# Nanobody substitutions against a DUF2325 domain-containing protein

Target, a DUF2325 domain-containing protein: MSVVIIGGNDRMISEYKQICKEYQCKAKVFTQMPGNLKGQIGNPDLLVLFTSTVSHKMINSALKEASKKNLSIARCHSASSTALKSILSDHFIVS

Starting nanobody, numbered sequentially along the chain: DVQLVESGGGLVQPGGSLRLSCAASESSLSDYNVAWYRQGPGEQRELVAVIMKSGKTQYADSVKGRFTISRDNAKNMVYLLMSNLRPEDTAVYYCNRRGQGPWGQGTQVTVSS

This is the structural model for those sequences.
């Protein structure tokens, strides 16, 4: 399974990846605007958008790509570990 | 938002089988991850099975080997084939497109002798 995370805190990138690993997911994390958002998003099984930590430009770009690619997207104001775990538990099963 | 419609529930004896159906009227289910959830009396809703847009599937340990989630793109349907049903499988079953959409009415499955 693959997850792309847009937003969050730079200091939490490793923690986000470890949490995703517990749900058998490989994660890419973009806490800042990448130069090629369209290419970098790819086709993940889930796109997570932490809206409190990203610019309107980044939000709009992510939503546009998610719509074009029919991606499953979870939007959450909080970028906490608890918020990420709650999102993942609604989308994936931990064996 | 497209609301999904669940059907196919009923009363069945232990060891029996049912096939639940998940239908959408306006958008192709093949473009989305689709999941089945269930909620027993006085319990929290739990994730039972998932079929990803890629075709990958996941099952809760409690239903592995007994339940099969599948997709029929021609009919725009997702199914949950439930075999070897047990009284513990009694619940209201819901399907949902993960990351979007409200909950439907669900379909009641009752396993009793």
């Amino acid at each position: 399974m693959s997850v792309v995370i847009i937003g969050g805190n730079d200091r939490m990138i490793s923690e986000y990846k470890q949490i995703c690993k517990e749900y058998q997911c490989k994660a890419k994390v973009f806490t800042q605007m990448p130069g090629n958002l369209k290419g970098q998003i790819g086709n993940p099984d889930l796109l997570v958008l932490f809206t409190s930590t990203v610019s309107h430009k980044m939000i709009n770009s992510a939503l546009k790509e998610a719509s074009k690619k029919n991606l499953s997207i979870a939007r959450c104001h909080s970028a906490s570990s608890t918020a990420l775990k709650s999102i993942l538990s609604d989308h994936f099963i931990v064996s | 938002d497209v609301q999904l419609v669940e059907s196919g529930g009923g009363l069945v004896q232990p060891g029996g089988s049912l096939r639940l159906s998940c239908a959408a009227s306006e958008s192709s289910l093949s473009d989305y991850n689709v999941a089945w959830y269930r909620q027993g009396p006085g319990e929290q809703r739990e994730l039972v099975a998932v079929i990803m847009k890629s075709g990958k599937t996941q099952y809760a340990d409690s239903v592995k080997g007994r339940f099969t989630i599948s997709r029929d793109n021609a009919k725009n349907m997702v199914y949950l084939l439930m075999s070897n049903l047990r009284p513990e499988d009694t619940a209201v079953y819901y399907c949902n497109r993960r990351g979007q959409g409200p909950w439907g009415q669900g379909t009641q499955v009752t396993v009793s002798s």

All structures and binding outcomes here are computed, not measured.

## 1. R98Q

R98Q, in CDR3, leaves predicted affinity essentially unchanged. Arg98 rests against the target's His91. Glutamine keeps that contact and adds hydrogen bonds to His91 and the target's Ser72. The neutral amide fits, but its new bonds bring no clear advantage, and the starting design is kept.

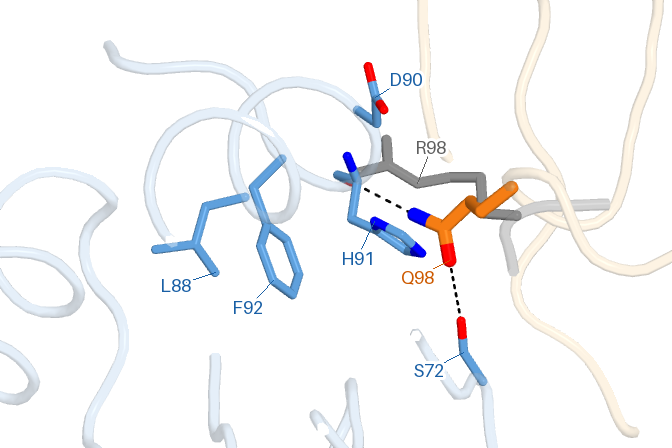
R98Q near target Ser72 and His91, with the old side chain gray, the new one orange and target residues blue. Each close-up shows one of several predicted models, with close polar atoms joined by dashes; the text follows the consensus of the predictions, so the two can differ.

## 2. D31S/N33F/R98I

D31S/N33F/R98I is disfavored by the calculation. In the starting CDR1, Asp31 lies against target Asn70, while Asn33 hydrogen-bonds to target Ser72 and the Asp45 backbone. Phenylalanine cannot make those side-chain bonds, and isoleucine shortens the residue that meets target His91. The variant has no reliable binding pose, so the cause remains open.

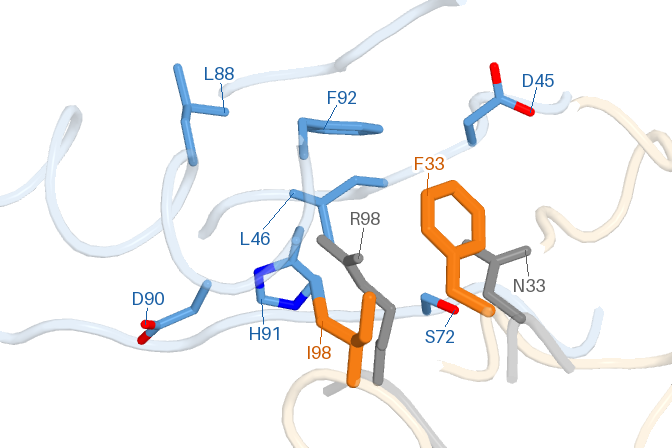
R98I and N33F near target Asp45, Ser72 and His91.

## 3. K53R/R98Q/G99V

With K53R/R98Q/G99V, spanning CDR2 and CDR3, predicted affinity increases. Arg53 keeps the lysine's hydrogen bonds to the backbone of target Lys69 and Asn70. Gln98 bonds to the target's His91 backbone and pairs main chain to main chain with Ile73, in a target strand. Val99 only grazes target Leu71 and Ile73, where glycine had no steady contact.

Elsewhere, the binder's Tyr32 gains a hydrogen bond to target Asn70, while its Lys56 and Gln58 leave target Met1. Valine may stiffen CDR3 for strand pairing, but no single substitution can take the credit. This becomes the best design so far.

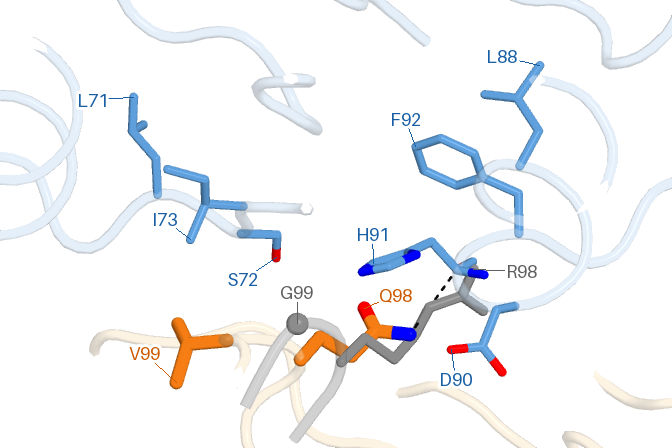
R98Q and G99V near target Leu71, Ile73 and His91.

## 4. Y59D

The calculation is indifferent to Y59D in CDR2. Tyrosine and aspartate both just brush target Ile93, which probably explains why such different side chains are interchangeable. Tyr59 stays.

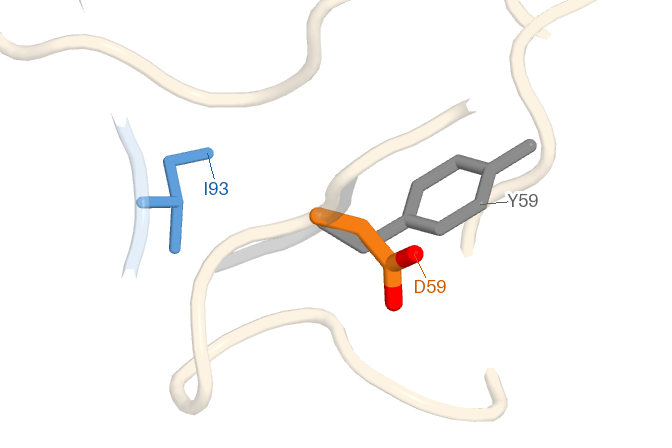
Y59D beside target Ile93.

## 5. D31T/Y32G/V99T

Predicted affinity holds level with D31T/Y32G/V99T. Glycine gives up Tyr32's packing and hydrogen bond with target Asn70, but Thr31 now bonds to that residue, possibly compensating. Thr99, similar in shape to valine, keeps its light contact with target Leu71 and Ile73. The variant is not carried forward.

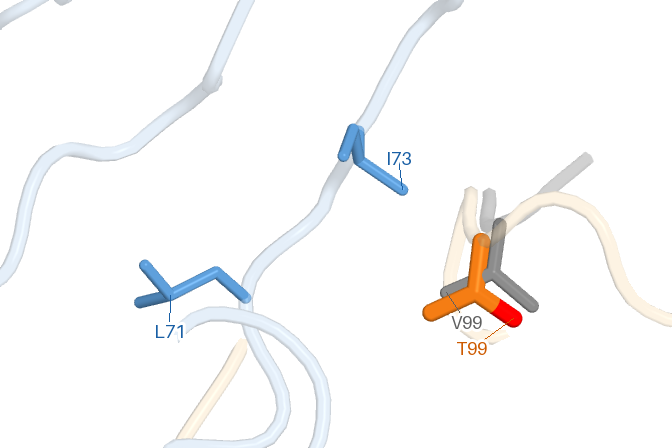
V99T beside target Leu71 and Ile73.

## 6. N33V/M52T/Q98W

N33V/M52T/Q98W is strongly disfavored by the calculation, and no dependable pose emerges. Valine cannot reproduce Asn33's hydrogen bond to target Ser72, and threonine has less reach than Met52, which lies against target Asp45 and Phe92. Tryptophan may also crowd the space Gln98 occupies by target Ile73 and His91.

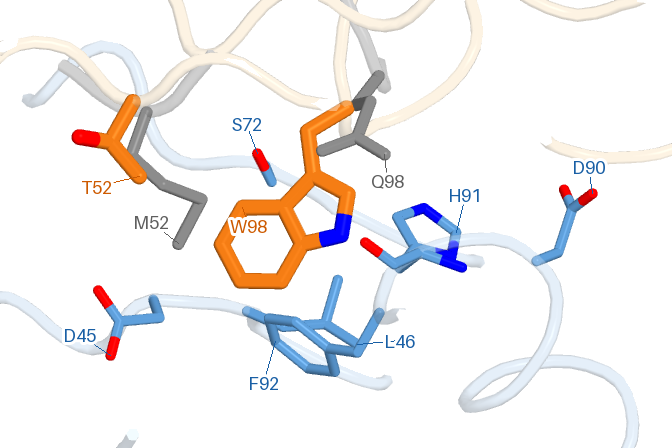
Q98W and M52T near target Asp45, His91 and Phe92, with the variant laid onto the earlier pose.

## 7. Y32E/Q98L/Q100F

Predicted affinity decreases sharply with Y32E/Q98L/Q100F. The variant removes Tyr32's ring from target Asn70 and replaces both CDR3 glutamines with hydrophobic residues. Gln98 had bonded to target His91, and Gln100 to target Arg75. Losing their polar groups is a plausible cost, though the pose is too uncertain to confirm it.

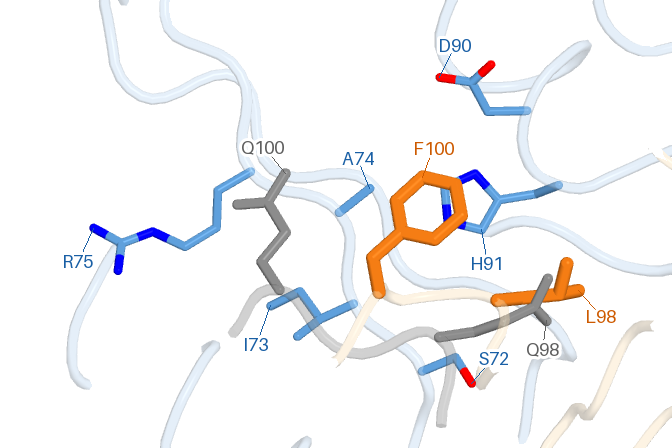
Q98L and Q100F near target Ile73, Arg75 and His91.

## 8. R53I/Y59F/Q98R

The calculation weighs heavily against R53I/Y59F/Q98R and finds no convincing pose. Isoleucine cannot donate Arg53's hydrogen bonds to the backbone of target Lys69 and Asn70. Arginine served at position 98 in the starting design but may not suit the newer CDR3 arrangement. Y59F is the least likely cause, since that position tolerated aspartate.

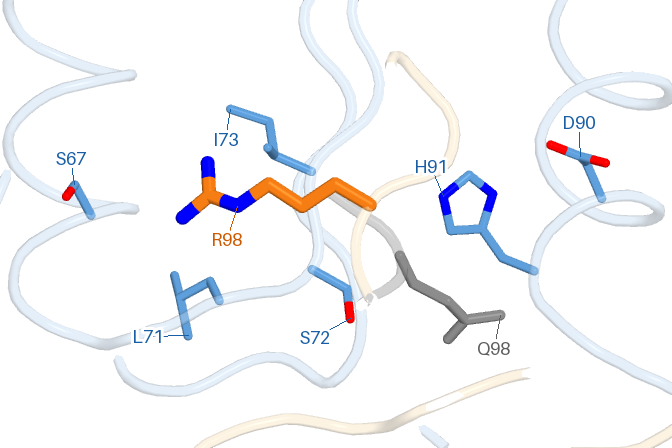
Q98R near target Ser72, Ile73 and His91, with the variant laid onto the earlier pose.

## 9. N33D/V50A/R53T

N33D/V50A/R53T brings a large decrease in predicted affinity. Aspartate puts a negative charge at Asn33's site, by target Ser72 and close to the acidic Asp45. Threonine is probably too short for Arg53's backbone bonds, and alanine trims Val50, which lightly touches target His91 and Ile93. Without a trustworthy pose, these effects cannot be separated.

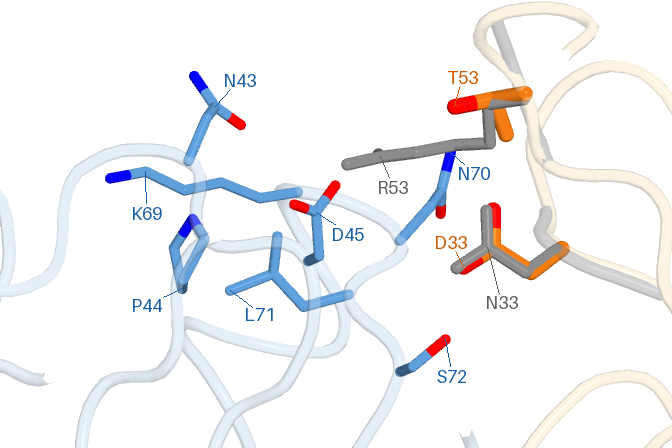
R53T and N33D near target Asp45, Lys69, Asn70 and Ser72, with the variant laid onto the earlier pose.

## 10. Q58H

Q58H, in CDR2, is strongly disfavored by the calculation. Gln58 packs against target Ile93 and hydrogen-bonds to its backbone, whereas the histidine variant has no reliable pose. As the only change, it shows that this position is sensitive. Histidine can form hydrogen bonds too, but its rigid ring probably cannot match glutamine's reach and geometry.

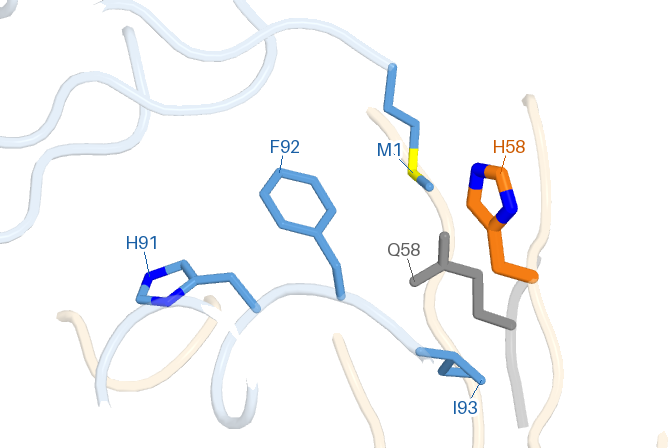
Q58H near target Met1, Phe92 and Ile93.

## 11. Y32T/N33D/R53H

Under Y32T/N33D/R53H, predicted affinity decreases steeply and the pose becomes uncertain. Tyr32 and Arg53, both contacting target Asn70, give way to shorter residues, and aspartate again sits near target Asp45. Charge repulsion and lost reach would fit both this result and variant 9, though neither is tested alone.

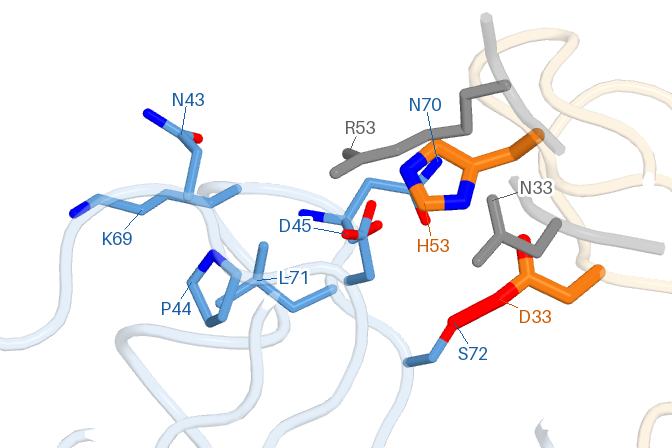
R53H and N33D near target Asp45, Lys69, Asn70 and Ser72.

## 12. V99M

V99M, in CDR3, is disfavored by the calculation. Valine brushes target Leu71 and Ile73, while methionine lies loosely by target Asp90 and His91. The binder's Gln98 loses its main-chain pairing with Ile73, and Tyr32 its bond to target Asn70. New contacts with target Met1 and Ser72 apparently do not compensate. Since threonine was tolerated, a compact, branched side chain may hold this loop better.

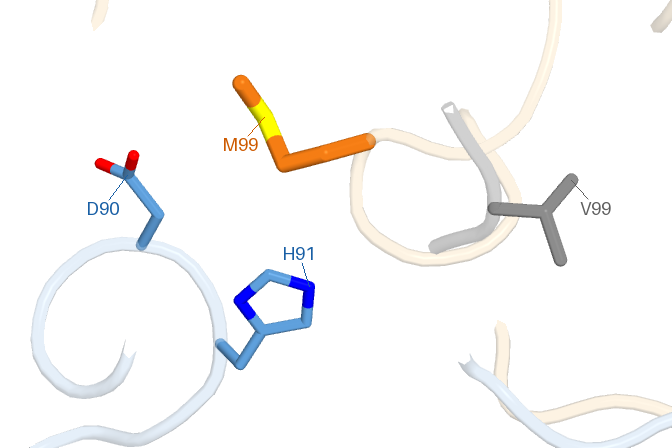
V99M near target Asp90 and His91, with the old binder laid onto the new pose.

## 13. Q100E

Q100E, in CDR3, increases predicted affinity. Gln100 hydrogen-bonds to target Arg75 and packs against it and Ala74. Glutamate, nearly the same shape, forms a salt bridge with Arg75 and packs against it and target Ile73. Pairing opposite charges is the likely source of the gain, and this is now the best design so far.

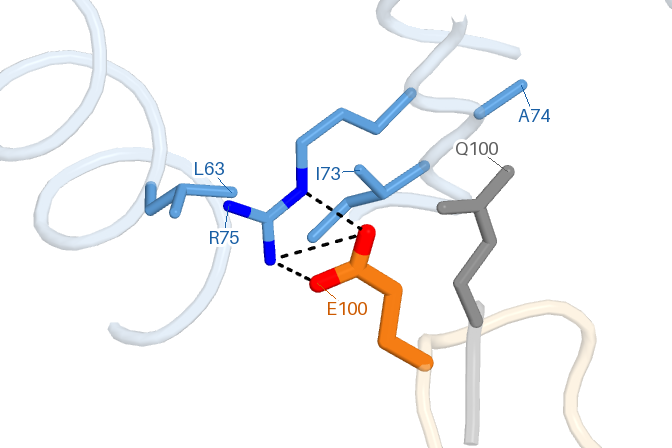
Q100E near target Ile73, Ala74 and Arg75.

## 14. M52P/R53K/Q98R

M52P/R53K/Q98R is heavily disfavored by the calculation, with no credible pose. Proline removes Met52's reach to target Met1, Asp45 and Phe92 and may distort CDR2. The other substitutions restore starting residues, undoing part of variant 3. Arg98 also appeared in the disfavored variant 8, again with other changes.

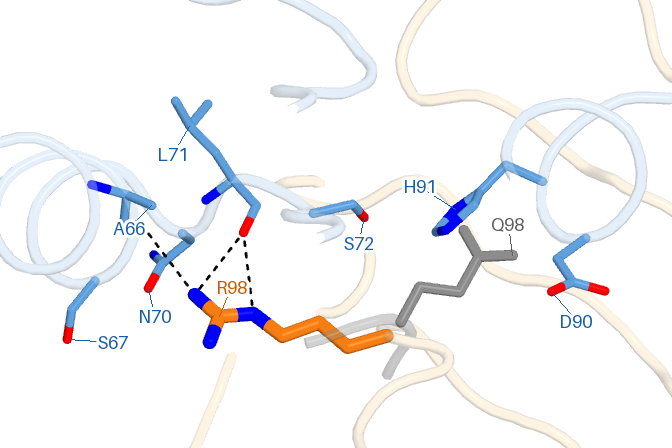
Q98R near target Ser72, Asp90 and His91.

## 15. D31Y/R53S/Q98L

For D31Y/R53S/Q98L, predicted affinity decreases greatly. Tyrosine adds bulk where Asp31 meets target Asn70, serine is unlikely to reach the target's Lys69 backbone as Arg53 does, and leucine lacks Gln98's amide beside target His91. No pose is firm enough to show which matters most.

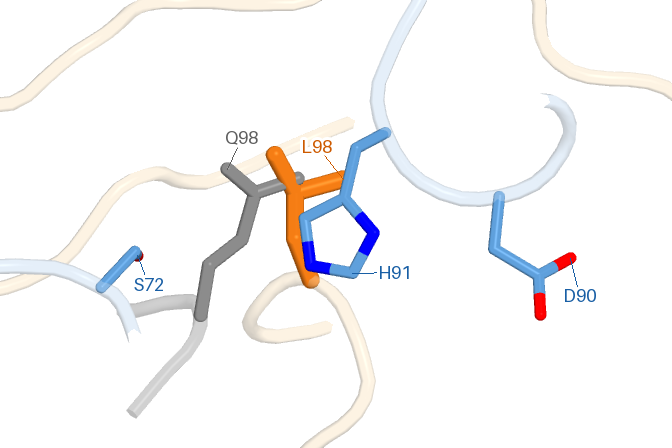
Q98L near target Ser72, Asp90 and His91.

## 16. N33Y/M52N/K56M

N33Y/M52N/K56M, in CDR1 and CDR2, is strongly favored by the calculation. Asn33 had bonded to target Ser72 and the Asp45 backbone. Tyr33 instead packs against target Asp45, His91 and Phe92 and bonds to the His91 backbone. Asn52 gives up methionine's contact with Phe92 but hydrogen-bonds to Asp45. Met56 grazes target Met1, where lysine had no steady contact.

The binder's Gln58 gains packing against target Met1 and Phe92 and a bond to the target's Tyr23 backbone. Gln98 loses its main-chain pairing with target Ile73 and its bond to the His91 backbone. The smaller Asn52 may make room for Tyr33, though their contributions are not isolated. All three substitutions are kept.

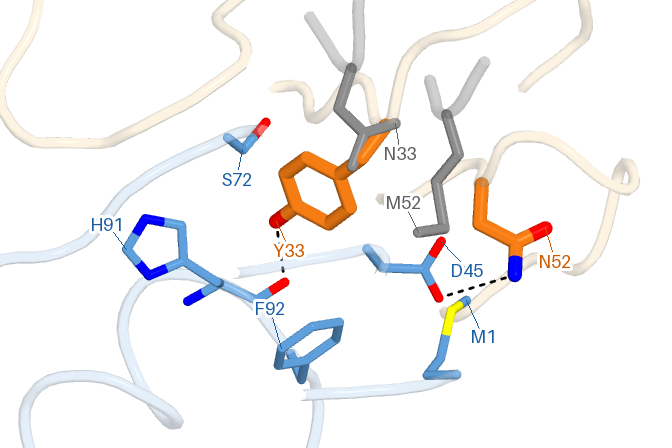
N33Y and M52N near target Met1, Asp45, His91 and Phe92.

## What this target wants from a binder

Variant 16 is the best design overall. It carries N33Y/M52N/K53R/K56M/R98Q/G99V/Q100E, with a confidently modelled interface and far higher predicted affinity than the start.

Final nanobody: DVQLVESGGGLVQPGGSLRLSCAASESSLSDYYVAWYRQGPGEQRELVAVINRSGMTQYADSVKGRFTISRDNAKNMVYLLMSNLRPEDTAVYYCNRQVEGPWGQGTQVTVSS

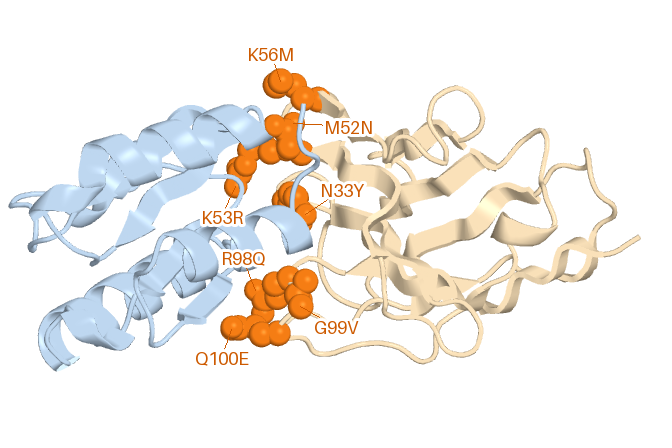
The final complex, with the target pale blue, the binder pale orange and side chains that differ from the start as orange spheres.

The predictions favor covering the target's Asp90 to Ile93 stretch with a mix of packing and hydrogen bonds to its backbone. The binder's Tyr33, Gln58 and Val99 do this, supported by framework Tyr37 and Leu47. Tyrosine at 33 is favored in combination with asparagine at 52, which bonds to target Asp45.

Along the target's Asn70 to Arg75 segment, the predictions favor polar partners in CDR3: Arg97 and Gln98 for the backbone, and glutamate at 100 for the charge of Arg75. Binder position 53 appears to suit a long, basic residue, while 59 tolerates change, as do 31 and 32 in one combination.

The clearest substitutions to avoid are histidine at 58 and methionine at 99, each disfavored alone. Aspartate at 33, shorter residues at 53 and hydrophobic residues at 98 also fare poorly in the predictions, but only alongside other changes, so those warnings are less certain.